The target is a cytoplasmic protein from Bacillota, or possibly one domain of it: MNSQLFPIGAIVILKEGTKKLMIFGRKQQVETDEVRKFDYIGCLYPEGYINPDFTYLFNHDDIQEVVSTGYEDQEERTFQENVLSKI

The starting binder is a nanobody of 123 residues: EVQLVESGGGVVQPGRSLRLSCAASGFTLGARAAHWVRQAPGKGLEWIGNIDLFGSTDYNPSLKSLVTISRDDSTNTLYLQMNSLRAEDTAIYYCARDRYGLPHGRITGLDYWGKGTLVTVSS

A model of the two together, with the target as the first chain:
């Protein structure tokens, strides 16, 4: 059963970390010698996006705590069902 | 251009200590996790440990008592302190950058590597 991902704008703390991160992207794919997929890309909270060096790839299971779930409306639910669930 | 340059290797006697340096350029070292890895002659790669953006360190359990990783953000330099060196510590020592920013505990997750510095422990 596929888990629903948190909306963009969610604020989380990862296992083994104490700094808050904000989710700004979902279903990320990194290609090197092999394709590797991540559920999320985040940046530091409250700093926001600074540059690519301060972006962090992680998965749903890496999250220890959800500080804020982010904004969600019908547009987000439709995106989850029609786009995110299929990639 | 991202570069990592290791230094401080050489021939040392058993029981001595040695500190290796890794000068980073083209990126902010303290913004991402960074790792030390070694390869003894005729052997595979052995992960030594890492330091993350928060300054927290994690080590290979078999080496934990012998090594310390630190970082100097003002000089963009990573360090590996090794103590009580033994002949089996003879290896090429590499520093490497974490591709994903946070450590996922895998050598295959390292995108940029230095060329390595040779440490020979010999009486």
């Amino acid at each position: 059963m596929n888990s629903q991902l948190f909306p963009i704008g969610a604020i989380v703390i990862l296992k083994e970390g104490t700094k808050k991160l904000m989710i700004f992207g979902r279903k990320q794919q990194v290609e090197t010698d092999e394709v590797r997929k991540f559920d999320y890309i985040g940046c530091l909270y409250p700093e926001g996006y600074i540059n690519p060096d301060f972006t962090y790839l992680f998965n749903h299971d890496d999250i220890q705590e959800v500080v804020s779930t982010g904004y969600e409306d019908q547009e987000e639910r439709t995106f989850q069902e029609n786009v995110l669930s299929k990639i | 251009e991202v570069q990592l340059v290791e230094s401080g290797g050489g021939v040392v006697q058993p029981g001595r200590s040695l500190r290796l340096s890794c000068a980073a350029s083209g990126f902010t070292l303290g913004a991402r996790a960074a790792h030390w890895v070694r390869q003894a002659p005729g052997k595979g790669l052995e992960w030594i440990g890492n330091i993350d953006l928060f300054g927290s360190t994690d080590y290979n359990p078999s080496l934990k008592s012998l090594v310390t990783i630190s970082r100097d953000d003002s000089t963009n330099t990573l360090y590996l302190q090794m103590n009580s060196l033994r002949a089996e510590d003879t290896a090429i020592y590499y520093c490497a950058r974490d591709r994903y920013g946070l450590p996922h505990g895998r050598i295959t997750g390292l995108d940029y590597w230095g060329k390595g510095t040779l440490v020979t422990v010999s009486s």

The site on the target combines strands, which carry L14, V30, R36, F38, Y56, L57 and F58, with loops at E16 to K19, T32 to D33 and P52 to T55. Numbering runs sequentially along each chain and follows no antibody scheme.

Every structure and every judgment of binding here comes from computation rather than experiment. Each mutant is made from the working design, the best nanobody so far, and compared with it.

## Mutant 1: positions 99 and 101

R99->Y and G101->S alter the binder's third antigen-binding loop, CDR3. The starting design cannot be placed reliably on the target, so the old contacts are unknown. Following the changes, predicted binding is reduced. The mutant has no reliable pose either, leaving the loss unexplained.

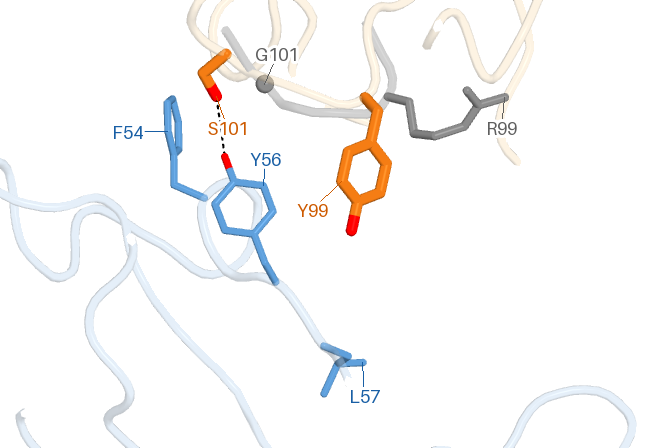
R99->Y and G101->S, with the old binder laid onto the new pose, old side chains in gray, new ones in orange, and target F54, Y56 and L57 in blue. Throughout, dashed lines are the polar contacts of just the one model drawn; the description keeps to bonds found in a majority of the models.

## Mutant 2: position 108

T108->D puts an acid in place of a CDR3 threonine whose contacts are likewise unknown. The change appears to improve predicted binding greatly. The nanobody now takes a defined pose in which D108 forms a salt bridge with target R36, a charge pair that probably helps anchor the loop. This becomes the working design.

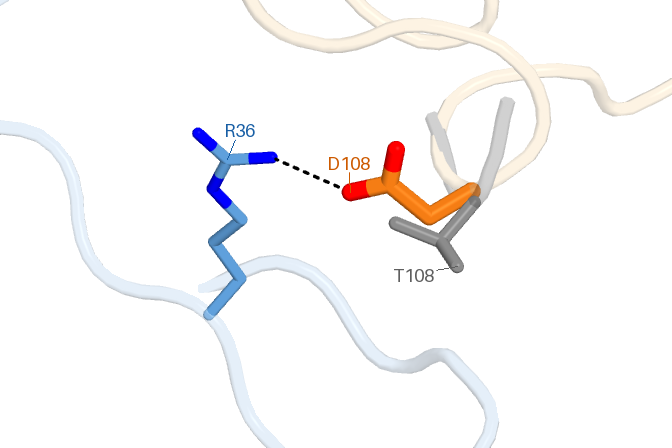
T108->D beside target R36.

## Mutant 3: positions 97 and 104

R97->N and H104->D both fall in CDR3. R97 forms a salt bridge with target D53, while H104 rests against target F38 and F58 and hydrogen-bonds to the backbone of target L57. Following the changes, the modelled complex is less stable.

N97 finds no lasting partner, and D104 instead meets target G17 and the backbone of T18. The pose shifts: binder T28 engages target D53, while binder R32, L53 and F54 lose their packing against target D53, Y56 and G17, respectively. Either change could be responsible.

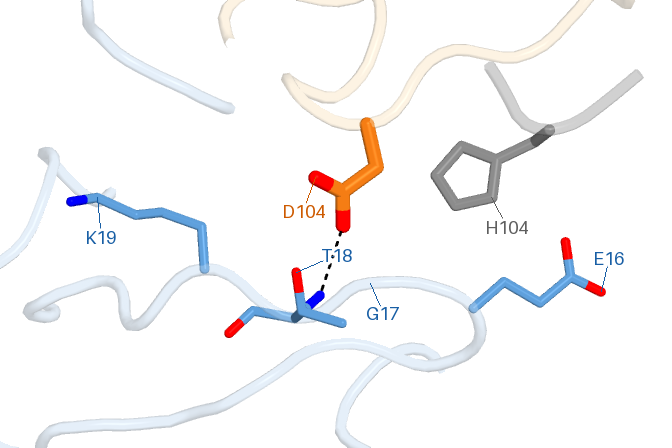
H104->D near target E16 to K19, with the old binder laid onto the new pose.

## Mutant 4: position 97

R97->Y replaces only the binder arginine that pairs with target D53. Under this change, predicted affinity goes down. Y97 makes no persistent contact, and the pose shifts with the same gains and losses elsewhere as in mutant 3. The shared pattern suggests that the salt bridge keeps the nanobody in register.

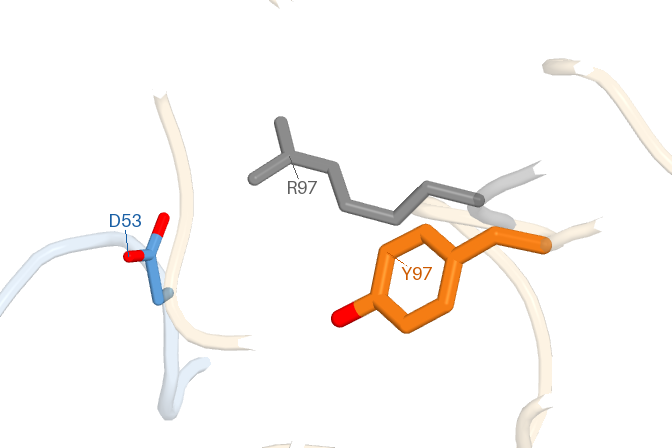
R97->Y beside target D53.

## Mutant 5: positions 28 and 104

T28->I alters a CDR1 residue that only grazes target F54, and H104->F replaces the histidine lying against target F38, F58 and the L57 backbone. Judged against the working design, the mutant's predicted hold is far looser, and its placement is uncertain. Phenylalanine cannot make histidine's side-chain hydrogen bond, but the two effects cannot be separated here.

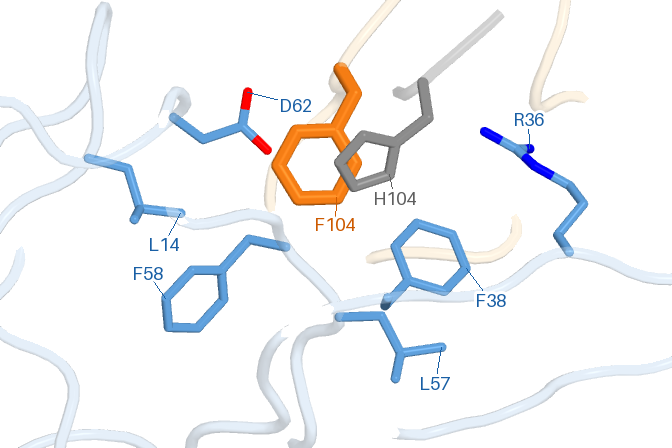
H104->F among target residues including F38, L57 and F58.

## Mutant 6: position 56

S56->N lengthens a CDR2 side chain that has no regular contact with the target. Following the change, predicted binding is enhanced. N56 hydrogen-bonds to the backbone of target E16, and binder F54 and H104 gain packing against target T18 and L57, respectively. The amide probably spans a gap too wide for serine. The working design now carries N56 as well as D108.

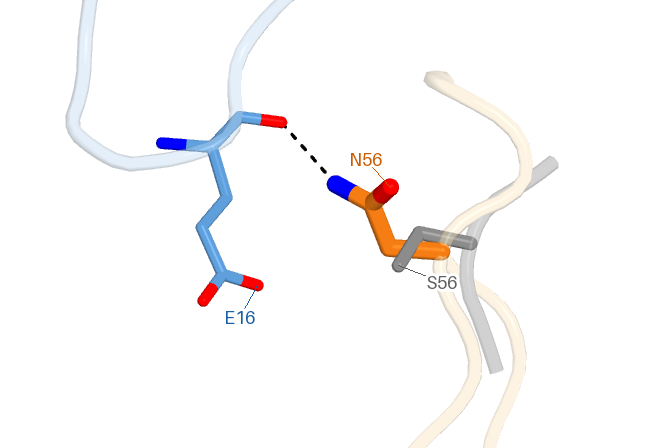
S56->N beside target E16.

## Mutant 7: position 102

L102->I exchanges a CDR3 leucine, nestled among target L14, Y56 and F58, for its isomer. This appears to impair predicted binding severely, and no dependable pose remains. Since size and hydrophobicity are conserved, shape is the likely cause: isoleucine branches closer to the backbone.

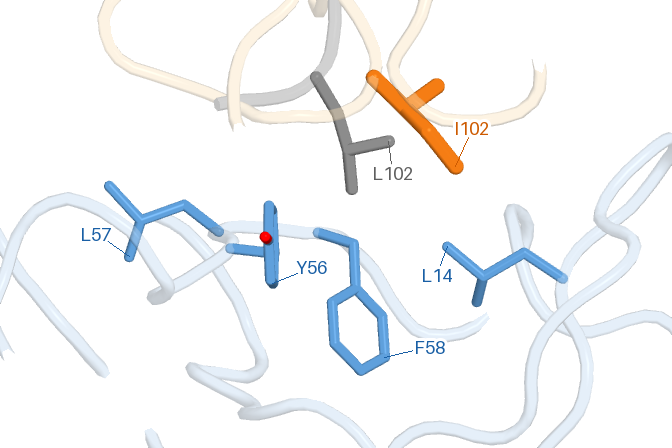
L102->I laid onto the earlier design's pose, with target L14, Y56, L57 and F58.

## Mutant 8: positions 31 and 97

A31->P in CDR1 accompanies R97->S. Binder A31 lies against target F54 and hydrogen-bonds through its backbone to target Y56, while R97 pairs with target D53. Following the changes, the modelled complex is far less stable and has no settled geometry. Serine cannot keep the salt bridge, and proline may distort the CDR1 backbone, but their shares of the loss are unknown.

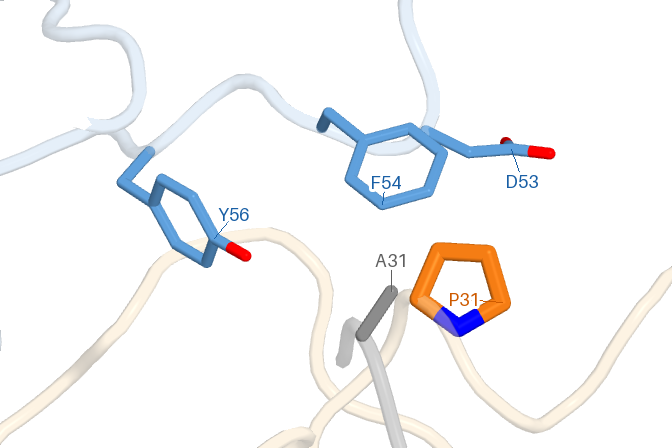
A31->P near target D53, F54 and Y56.

## Mutant 9: positions 31 and 108

A31->R enlarges the binder residue touching target F54 and Y56, and D108->H replaces the partner of target R36. Under these changes, predicted affinity goes down sharply, and the pose becomes unreliable. Crowding at position 31, loss of the charge pair, or both could account for it.

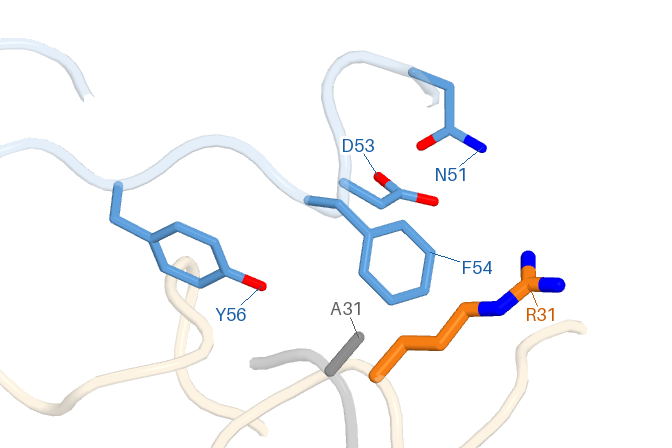
A31->R near target N51, D53, F54 and Y56.

## Mutant 10: position 32

R32->H replaces a CDR1 arginine that leans on target D53 and hydrogen-bonds to the backbone of target P52, D53 and T55. Compared with the working design, the predicted hold is far looser, with no clear placement. Histidine probably lacks both the reach and the array of donors needed to engage this loop.

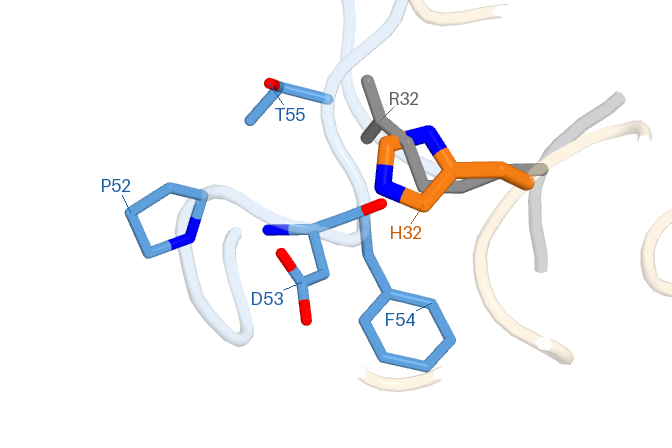
R32->H beside target P52 to T55.

## Mutant 11: positions 102 and 106

L102->I again alters the leucine against target L14, Y56 and F58, now with R106->D at a CDR3 position that has no stable contact. Following the pair, predicted binding is greatly reduced and the pose is undefined. L102->I does comparable harm alone, so this says little about D106.

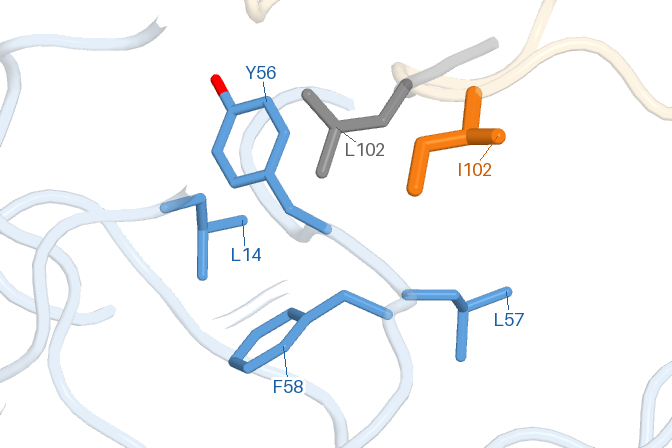
L102->I with target L14, Y56, L57 and F58.

## Mutant 12: position 28

T28->I, this time alone, replaces the binder threonine that brushes target F54. It appears to impair predicted binding severely, leaving no trustworthy pose. So light a contact does not explain the loss, though threonine may support the shape of CDR1. The result of mutant 5 therefore cannot be pinned on H104->F.

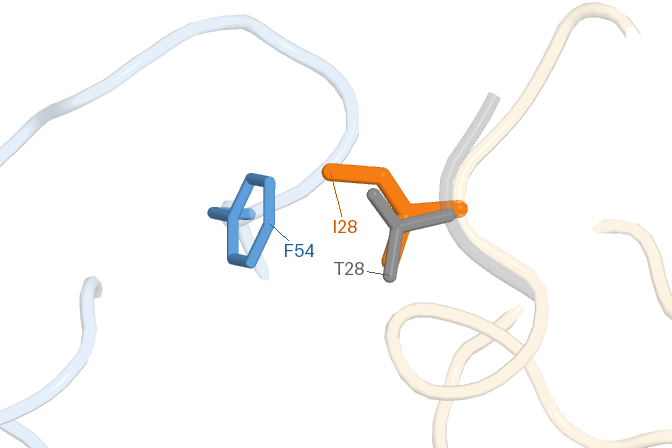
T28->I beside target F54.

## Mutant 13: positions 99 and 102

R99->W replaces a binder arginine resting on target T32, and L102->P replaces the leucine against target L14, Y56 and F58. Following the changes, the modelled complex is far less stable and its arrangement is uncertain. Proline plausibly gives up leucine's packing and constrains the loop, although the bulky tryptophan may contribute.

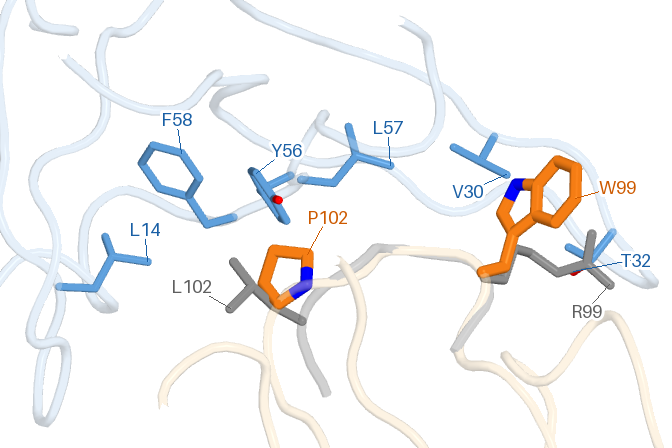
R99->W and L102->P laid onto the earlier design's pose, with target L14, V30, T32 and Y56 to F58.

## Mutant 14: positions 106 and 108

R106->D and D108->N move the acid two places along CDR3. Beforehand, R106 has no fixed partner and D108 pairs with target R36. Under these changes, predicted affinity goes up.

D106 takes over the salt bridge, while N108 only skims target T32 and D33. Binder H104 loses a backbone hydrogen bond to target R36 and its packing against target L57. The acid may be better placed at 106, or removing an arginine near target R36 may relieve repulsion. Neither change is tested alone, and both enter the working design.

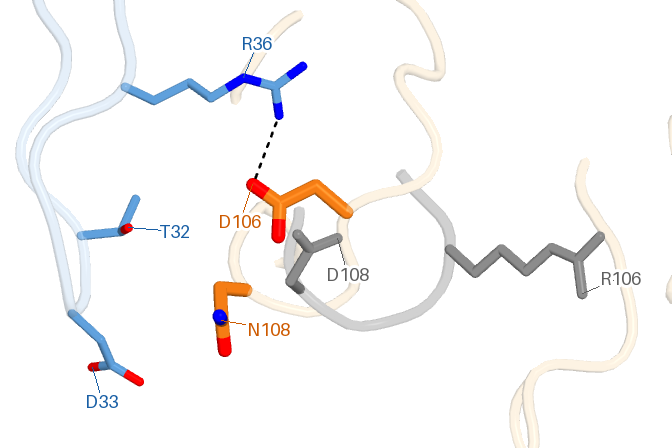
R106->D and D108->N with target T32, D33 and R36.

## Mutant 15: positions 100 and 101

Y100->G and G101->D alter neighbors in CDR3. Y100 lies against target V30, F38 and L57 and shares a backbone-to-backbone hydrogen bond with L57, while G101 lightly contacts target T55 and Y56. Judged against the working design, the predicted hold is far looser, and no pose is well supported. Losing the ring probably removes substantial packing, and aspartate may fit poorly at 101.

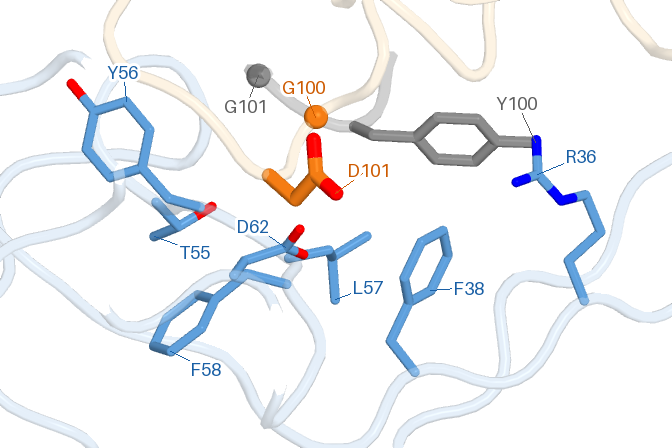
Y100->G and G101->D among target residues including F38 and T55 to F58.

## Mutant 16: position 101

G101->A adds a methyl group to the binder glycine that skims target T55 and Y56. Following the change, predicted binding is greatly reduced, and the nanobody cannot be placed with confidence. There may be no room for a side chain, or the loop may need backbone angles that favor glycine. Either would fit the losses in the mutants carrying serine or aspartate here.

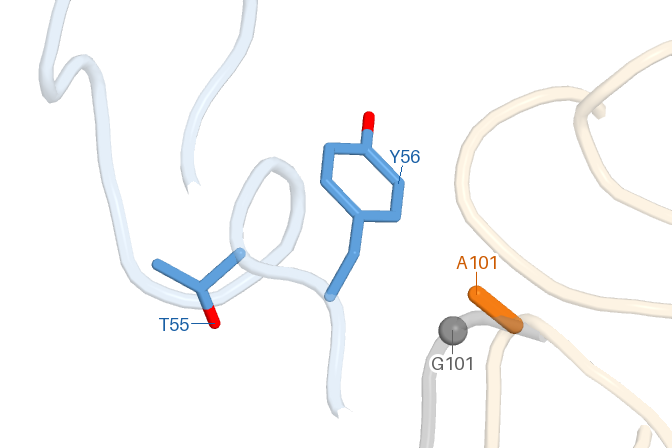
G101->A beside target T55 and Y56.

## Mutant 17: position 54

F54->I replaces the CDR2 ring that covers target G17, T18 and K19. The change appears to impair predicted binding severely, and the pose is no longer clear. A flat ring probably lies along this loop better than a shorter, branched side chain.

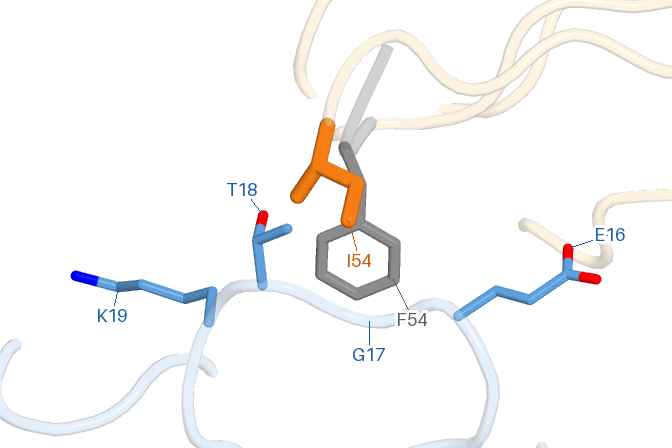
F54->I laid onto the earlier design's pose, with target E16 to K19.

## Mutant 18: position 99

R99->H shortens a binder side chain that now hydrogen-bonds to the backbone of target E31 as well as resting on target T32. Following the change, the modelled complex is far less stable. H99 only brushes target V30 and T32. Binder Y100 gains contact with target R36, but binder L102 loses its packing against target F58. Histidine seems too short to keep the hydrogen bond, and the disturbance may spread along CDR3.

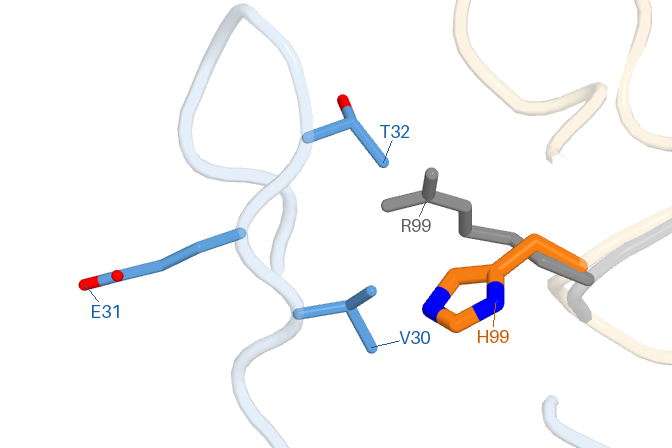
R99->H near target V30, E31 and T32.

## What the target wants

The best design overall is mutant 14, which differs from the start by S56->N, R106->D and T108->N and is predicted to bind far better, with a well-defined interface: EVQLVESGGGVVQPGRSLRLSCAASGFTLGARAAHWVRQAPGKGLEWIGNIDLFGNTDYNPSLKSLVTISRDDSTNTLYLQMNSLRAEDTAIYYCARDRYGLPHGDINGLDYWGKGTLVTVSS

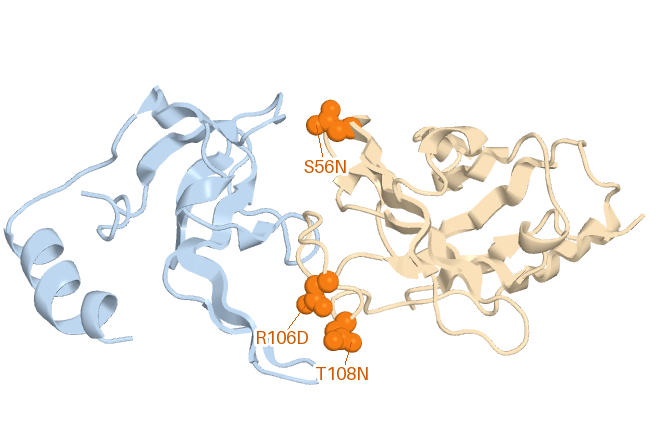
The whole final complex, with the target in pale blue, the binder in pale orange and side chains that differ from the start as orange spheres.

The predictions favor a CDR3 closely fitted to the target's hydrophobic strands, with aromatic Y100, glycine at 101, leucine specifically at 102, and H104, though the histidine is never tested alone. Around this core, they favor binder R97 opposite target D53 and an acid opposite target R36, best supplied here by D106 together with N108.

The target's backbone offers further hydrogen bonds to polar side chains of sufficient reach, namely binder R32, N56 and R99. Binder A31, L53 and the flat ring of F54 complete the packing.

The predictions disfavor replacing the binder arginines at 32, 97 and 99, adding a side chain at 101, or putting isoleucine at 28, 54 or 102. On this surface, neither a conservative substitution nor a light contact makes a change safe.